Mutating a minibinder against a phage DUF559 protein

The target is a DUF559 domain-containing protein from an uncultured Caudovirales phage.

Target sequence: MKHDYSAAVRLACRALQIPEPTAEYVFALPRKFRADFCWIPQQIILEIEGGTWIQGRHSRGESDHEKYNLAASLGYRVFRTTPQKVGNLALYHLIKGLL

Starting binder: QEDFDEVLGGLSEEHREAVREVLRALRDIIGETGGPNDDEELEKAILKEVRKPHKKARNSPIDKFYSELFKAAVKFLIKIQQ

Predicted structure:
């Protein structure tokens, strides 16, 4: 079963009193790139890297480069974490400073 | 109730407040996702997880204490989703 990390992200947001992001946000139509989480007004994206081995190995690296470059060109700030680090508050403190 | 006060004994008020904040947020998230909402059983489970990092981080600055506390809460959330 695939883990749902949205609860962990929401917990961090509640604990630091920051807005909860939109999950699985599609941006850059018509390319339909999907961000794991996005604070839409601030154009901040959070990606949780390595949800599954197959996703992480299959041409995701190339797609991720294209996605990140396009996000940057559109003004997004992209933060990346891992399932092992999704509970580390340092990330969310950085994001809190940009909201 | 003796469990909460006993577990938190010896902590500064700042550290105690951090525990209360994490517990409150955890309860809210669990309630919203339809997880177990027996407050007494949930509180005991949360306090058990909180006690582990509390012993390791007891004399830590508040930032490190909060980080360890939060990691325990996240582990708990992932565990109950199984």
């Amino acid at each position: 079963m695939k883990h749902d990390y949205s609860a962990a992200v929401r917990l961090a947001c509640r604990a630091l009193q920051i807005p909860e992001p939109t999950a699985e946000y599609v941006f850059a139509l018509p390319r339909k790139f999907r961000a794991d989480f996005c604070w839409i007004p601030q154009q901040i994206i959070l990606e949780i890297e390595g949800g599954t081995w197959i996703q992480g190995r299959h041409s995701r690296g190339e797609s991720d480069h294209e996605k990140y470059n396009l996000a940057a060109s559109l003004g997004y700030r992209v933060f990346r974490t891992t399932p092992q680090k999704v509970g580390n508050l340092a990330l969310y403190h950085l994001i809190k400073g940009l909201l | 109730q003796e469990d909460f006060d006993e577990v938190l004994g010896g902590l500064s008020e700042e550290h105690r407040e951090a525990v209360r904040e994490v517990l409150r947020a955890l309860r809210d998230i669990i309630g919203e996702t339809g997880g177990p909402n027996d407050d007494e059983e949930l509180e005991k489970a949360i306090l058990k997880e909180v006690r582990k990092p509390h012993k390791k981080a007891r004399n830590s600055p508040i930032d490190k204490f909060y980080s360890e506390l939060f990691k325990a809460a996240v582990k708990f959330l992932i565990k109950i989703q199984q």

Every structure and change in binding described here is predicted by computation, not measured.

Does D28F/L77M/I78A/Q82S retain less predicted affinity than its parent, the starting binder? The binder's L77 rests against target A7 and L11, while D28 grazes target R14, I78 grazes H3 and Y5, and Q82 grazes H3.

Prediction: Yes, it retains less, and no reliable binding arrangement emerges. Losing the charge near R14 or reshaping the hydrophobic contacts could be responsible, but the mutations cannot be separated.

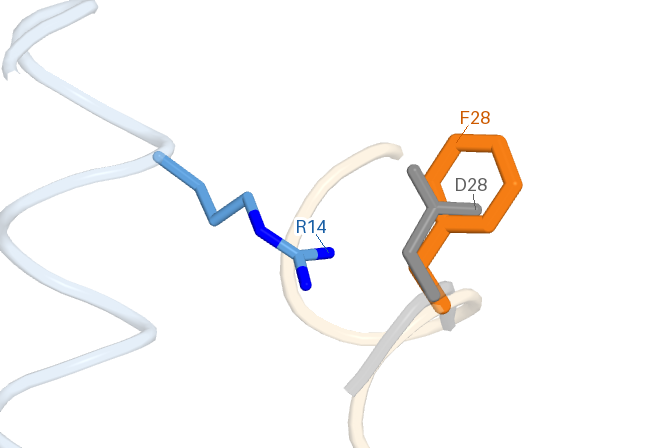
D28F near target R14, overlaid on the parent's pose, with the old side chain gray, the new one orange and target residues blue. Each close-up shows one of several predicted models, with close polar atoms joined by dashes; some don't hold up in repeat predictions, and the text doesn't count them.

If you tried F70Y, what would you anticipate for binding? The binder's F70, in helix 4, lies against target L11, A12, A15, G87 and L89.

Prediction: A decline, with the binder's placement uncertain. Tyrosine adds only a hydroxyl, which probably finds too little room or no hydrogen-bond partner in this nonpolar patch.

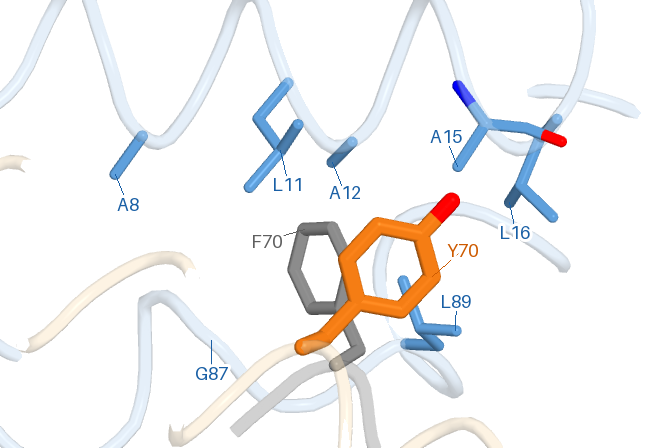
F70Y overlaid on the parent's pose, near target L11, A12, A15, G87 and L89.

Would ordering E32D/F70K be expected to give me a better binder? E32, in binder helix 2, forms salt bridges with target R10 and R14, and F70 covers the patch just described.

Prediction: No, a worse binder, with no dependable model of the complex. Aspartate may be too short for the arginines, and lysine brings charge to a hydrophobic surface. Either could explain it.

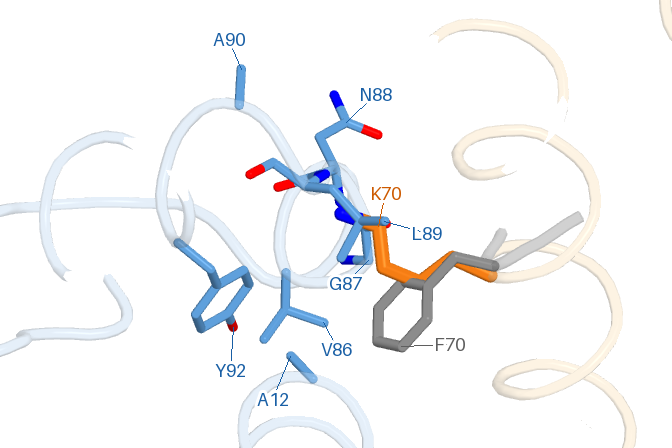
F70K overlaid on the parent's pose, near target A12, G87, N88 and L89.

Does S67F retain less predicted affinity than the parent? The binder's S67, in helix 4, only brushes target L89.

Prediction: Yes, it retains less, and its position on the target is unclear. A neighboring leucine might seem to invite a hydrophobic partner, but the ring may be too bulky here.

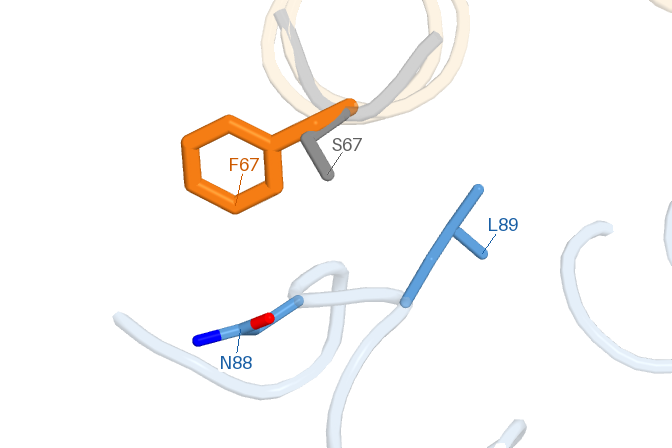
S67F beside target N88 and L89.

What outcome for binding would you anticipate from A25M/T33V/F70Y/Q81I? Besides F70 on its nonpolar patch, these binder residues make light contacts: A25 with target L11, T33 with R10, and Q81 with D4 and A7.

Prediction: A decline, without a trustworthy bound structure. F70Y was unfavorable alone and may suffice to explain this, so little can be concluded about the other mutations.

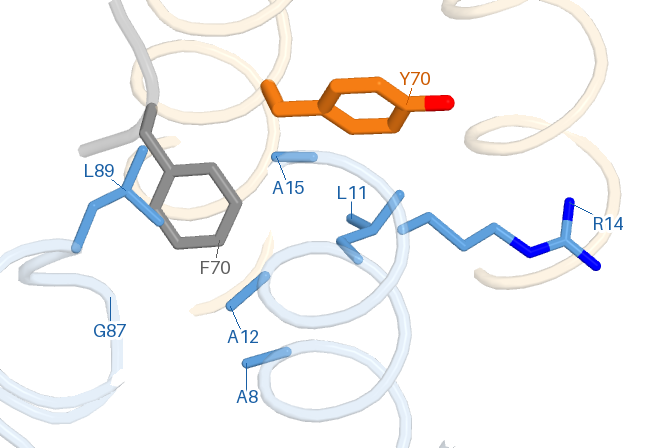
F70Y among target A8, L11, A12, A15, G87 and L89.

Would ordering E21R give me a better predicted binder than I have now? E21, in binder helix 2, just reaches target A15.

Prediction: Yes, a better binder. R21 settles against A15, probably because its longer side chain offers more hydrocarbon surface to the alanine. The variant becomes the parent, the best design so far and the base for further mutations.

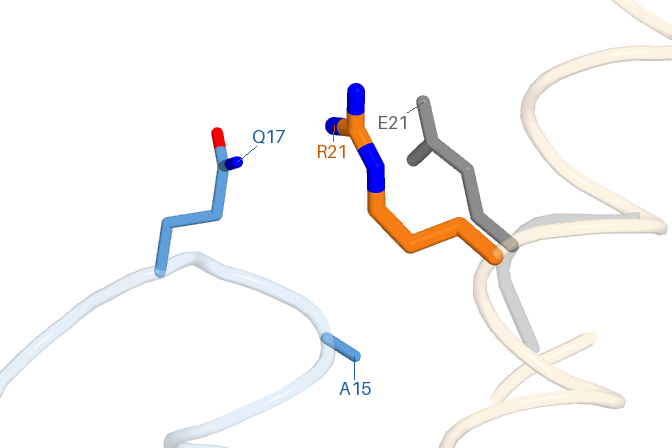
E21R beside target A15 and Q17.

Does L26E retain less predicted affinity than this parent? The binder's L26, in helix 2, sits against target L11.

Prediction: Yes, far less, and the complex cannot be modelled with confidence. Replacing a leucine-to-leucine contact with a carboxylate probably buries a charge with nothing to compensate for its lost water.

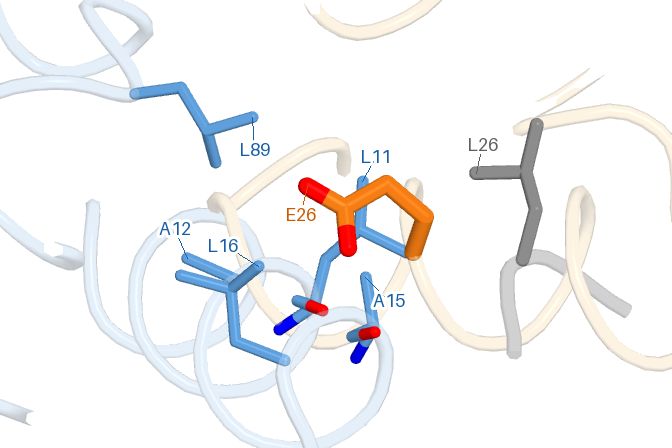
L26E overlaid on the parent's pose, near target L11, A12 and A15.

If you tried K71T, what would you anticipate for binding? K71, in binder helix 4, lightly touches G87 in a target loop.

Prediction: A decline, with no settled placement. So faint an original contact does not explain the loss, and the parent is kept.

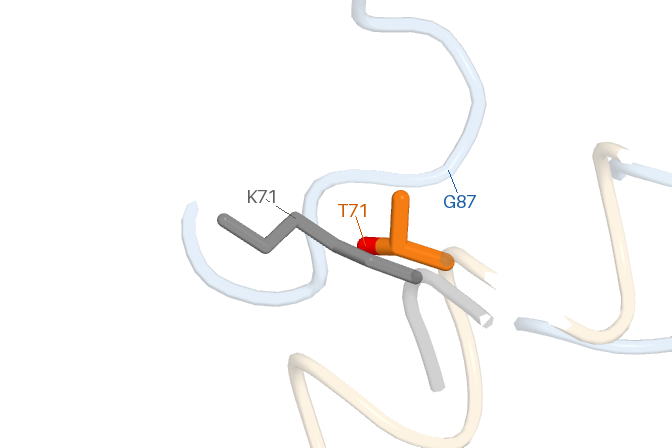
K71T beside target G87.

Would ordering D28E/S67N/I78L/Q81L be expected to give me a better binder? The binder's I78 now leans on target Y5, while D28 skims target R14, S67 skims L89, and Q81 skims D4 and A7.

Prediction: Yes, a better binder, and all four mutations are carried forward. E28 forms a salt bridge with R14, plausibly because glutamate reaches one carbon farther than aspartate. L78 keeps the Y5 contact, and N67 and L81 remain marginal. The bridge is an appealing explanation, but no variant isolates it.

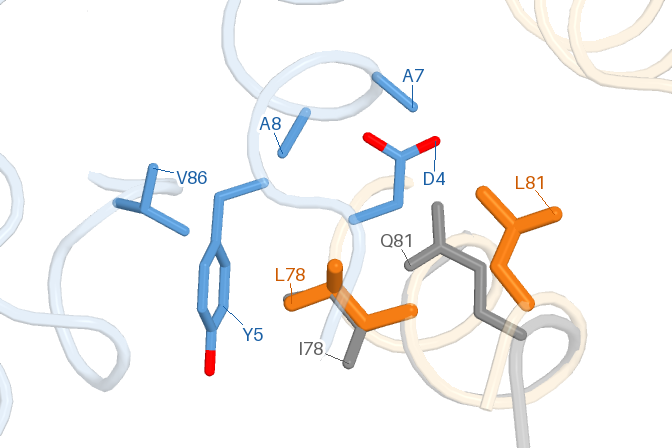
I78L and Q81L near target D4, Y5, A7 and A8.

Does E32R retain less predicted affinity than the new parent? The binder's E32 pairs with target R10 and R14.

Prediction: Yes, much less, and no convincing complex is found. Reversing the charge removes the acid those salt bridges need and probably creates repulsion from both arginines.

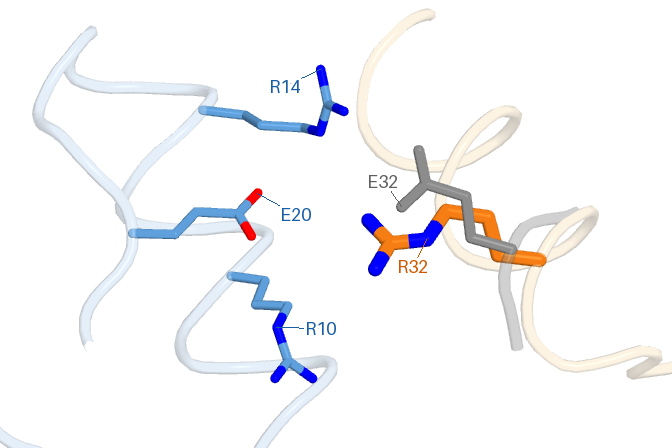
E32R near target R10, R14 and E20.

What would you anticipate for binding if you tried E68A? E68 lies in binder helix 4 and has no lasting contact with the target.

Prediction: Essentially no change. A68 also stays clear of the target, so this side chain seems to matter little for binding. The parent keeps E68.

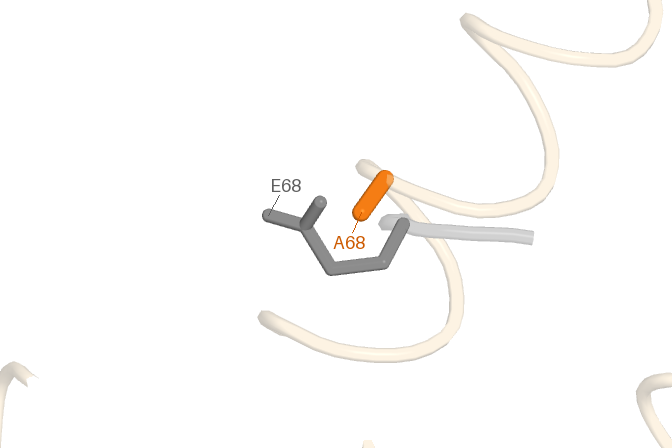
E68A, with no target residue close enough to be drawn.

Would ordering E32T/A73F give me a better predicted binder? E32 holds the binder's salt bridges to target R10 and R14, and A73, in helix 4, grazes target L11.

Prediction: No, a much worse binder, whose docking is uncertain. Short, neutral threonine cannot form salt bridges, and phenylalanine may crowd L11. Their separate effects are unknown.

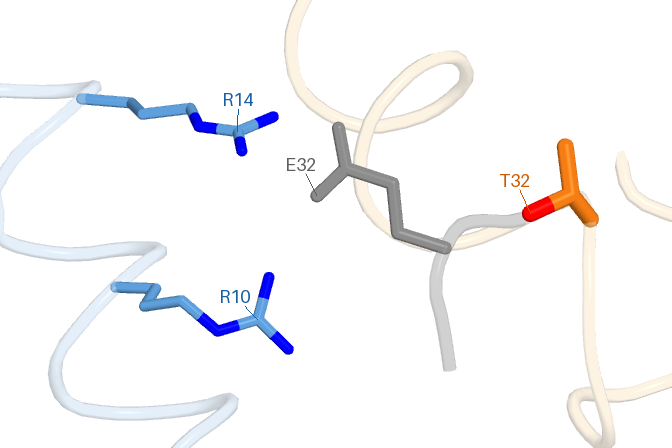
E32T overlaid on the parent's pose, near target R10 and R14.

Does A18F/K71V retain less predicted affinity than the parent? A18, in binder helix 2, makes no consistent target contact, and K71 brushes target G87.

Prediction: No, it holds more, and becomes the parent. F18 lies against target A15 and L89, while V71 still only brushes G87. Nearby contacts shift as well. Binder R21 gains a hydrogen bond to the A15 backbone and a contact with target Q17, and binder N67 hydrogen-bonds to the L89 backbone. Binder Y66 loses its hydrogen bond to the A15 backbone and its contact with L89. The new ring may help by covering nonpolar surface, though the credit belongs to the pair.

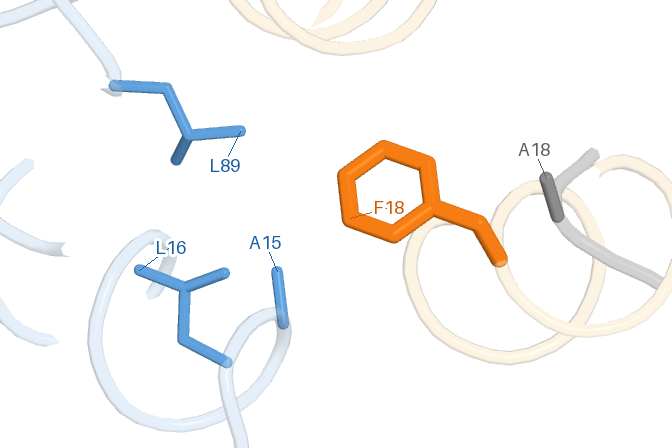
A18F beside target A15, L16 and L89.

If you tried R21F/V74Y, what would you anticipate for binding? The binder's R21 hydrogen-bonds to the backbone of target A15 and lies along A15 and Q17. V74, in helix 4, nestles against target G87.

Prediction: A steep decline, leaving the bound arrangement in doubt. A phenylalanine side chain cannot supply the hydrogen bond, and tyrosine may not fit where valine approaches the target's backbone so closely.

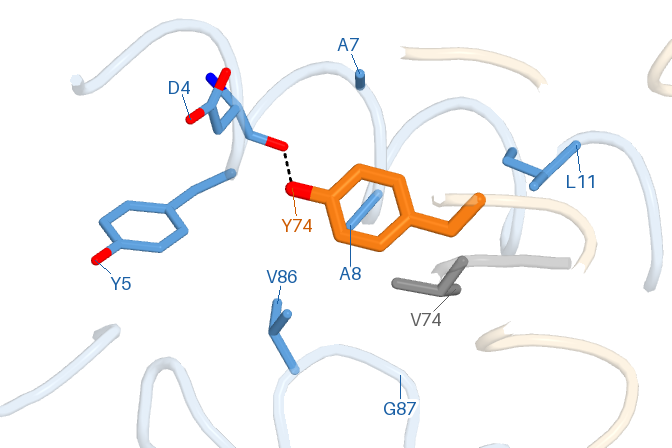
V74Y near target A7, A8, L11, V86 and G87.

Would ordering L26F/I29T/L77H/L78F be expected to give me a better binder? L26 meets target L11, I29 spans target A7, R10, L11 and R14, L77 meets A7 and L11, and L78 now rests on D4.

Prediction: No, a far worse binder, with no reliable fit. Threonine and histidine bring polarity to the hydrophobic cluster around L11, and the phenylalanines add bulk. Any of these could contribute.

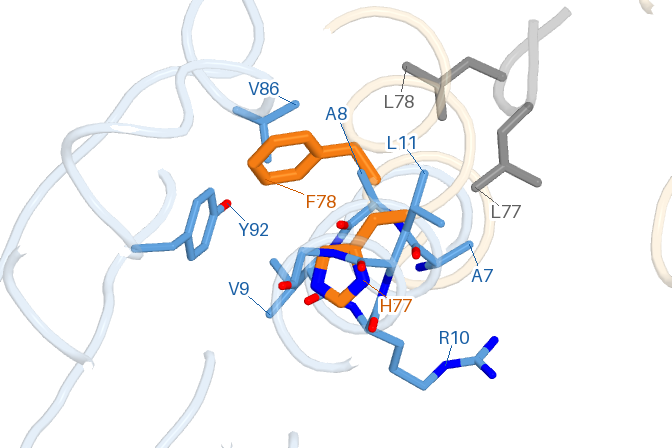
L77H and L78F overlaid on the parent's pose, near target A7, A8, L11 and V86.

Does R21L/E28W retain less predicted affinity than the parent? The binder's R21 contacts target A15 and Q17, hydrogen-bonding to the A15 backbone, and E28 forms a salt bridge with target R14.

Prediction: Yes, far less, and its placement is unresolved. Leucine cannot make that hydrogen bond, nor tryptophan that salt bridge. Hydrophobic surface seems a poor substitute for at least one of these interactions.

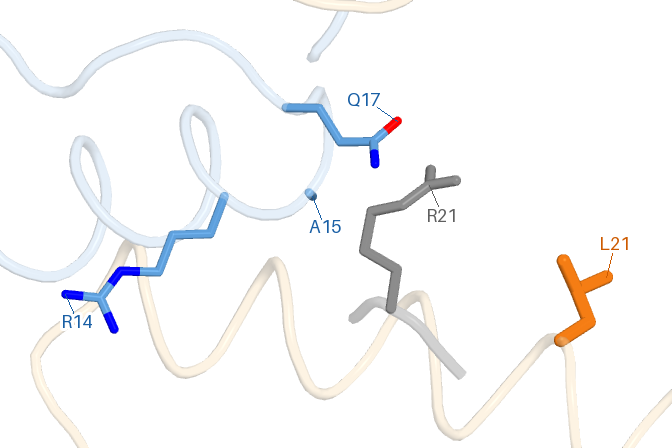
R21L overlaid on the parent's pose, near target R14, A15 and Q17.

What outcome for binding would you anticipate from F70V? The binder's F70 still covers target L11, A12, A15, G87 and L89.

Prediction: An improvement, and V70 is carried forward. Of those contacts, valine keeps only L89, but binder V71 now meets target N88 and binder V74 meets target A8. A smaller side chain may let helix 4 seat more snugly. Together with the tyrosine and lysine variants, this suggests a preference for a compact nonpolar residue, although those were tried on an earlier parent.

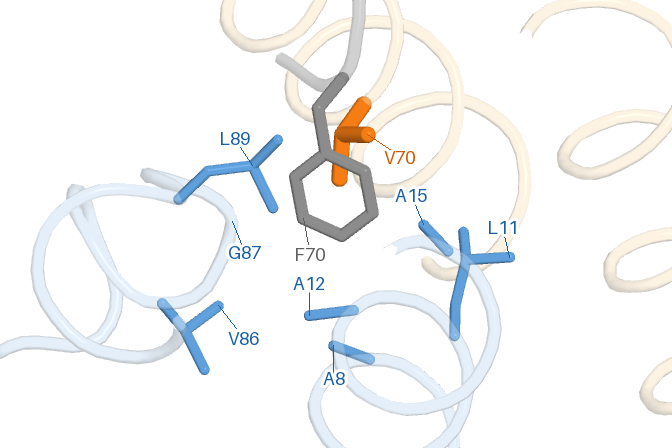
F70V near target L11, A12, A15, G87 and L89.

Would ordering I29V/T33E give me a better predicted binder than I have now? I29, in binder helix 2, lies across target A7, R10, L11 and R14, while T33 just touches R10.

Prediction: No, a much worse binder, with no credible bound structure. Valine is one carbon smaller and may leave a gap. A glutamate near R10 looks chemically reasonable, but its own effect cannot be read from this pair.

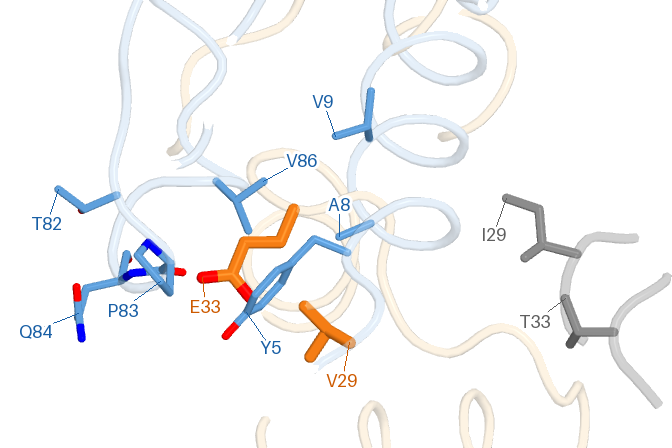
I29V and T33E overlaid on the parent's pose, with target Y5, A8, V9, T82, P83, Q84 and V86.

Does I29V/P53I/I62Q/N67Q retain less predicted affinity than the parent? I29 spans the target helix from A7 to R14. In the binder's loop, P53 has no persistent target contact and I62 lies against target L89 and H93. N67 hydrogen-bonds to the L89 backbone.

Prediction: Yes, far less, and the binding arrangement is uncertain. Q62 makes a hydrophobic contact polar, Q67 may overreach the hydrogen bond, and losing proline may alter the loop. I29V recurs here, which casts suspicion on it without isolating it.

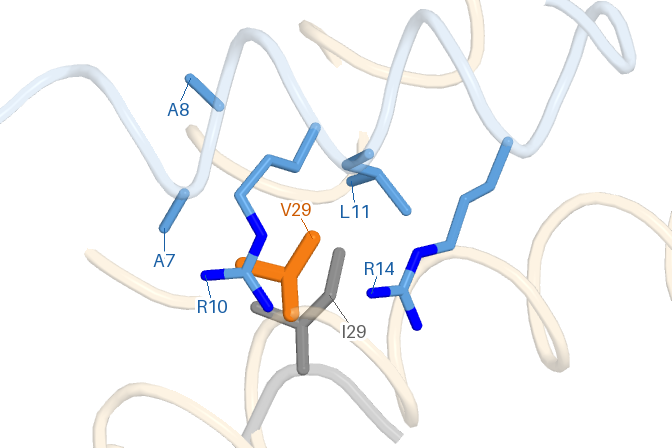
I29V overlaid on the parent's pose, near target A7, R10, L11 and R14.

The best design overall is the F70V variant, carrying A18F/E21R/D28E/S67N/F70V/K71V/I78L/Q81L relative to the start. It is predicted to bind far better than the starting design, and its interface is modelled with confidence.

Final binder: QEDFDEVLGGLSEEHREFVRRVLRALREIIGETGGPNDDEELEKAILKEVRKPHKKARNSPIDKFYNELVVAAVKFLLKILQ

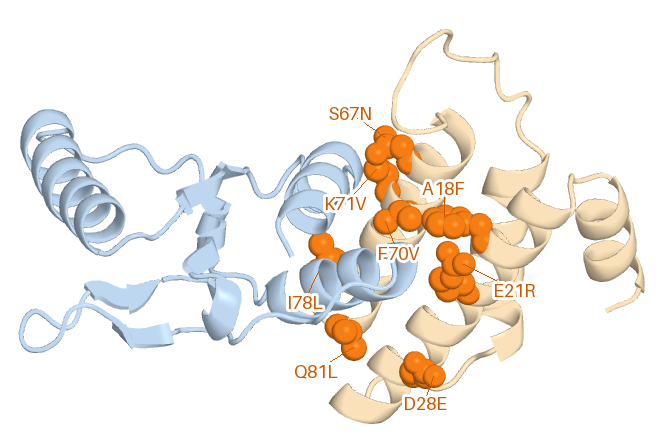
The final complex, with the target pale blue, the binder pale orange and side chains that differ from the start as orange spheres.

For this target, the predictions favor a binder with a close-fitting aliphatic surface. Binder L26, I29, V74 and L77 surround target L11, and L78 covers target Y5 and A8. Compact V70 and V71 meet target L89 and N88, while I62 meets L89 and H93. An aromatic ring is accommodated at binder position 18, against target A15.

Around that surface, the predictions favor glutamates at binder positions 28 and 32 for target R14 and R10, arginine at 21 for the A15 backbone, and asparagine at 67 for the L89 backbone. They argue against an acid at 26, a positive charge at 32, phenylalanine at 67, tyrosine at 70 and threonine at 71. Shrinking I29, enlarging A73 or V74, and making R21 or E28 hydrophobic also look risky, though these were tried only alongside other mutations.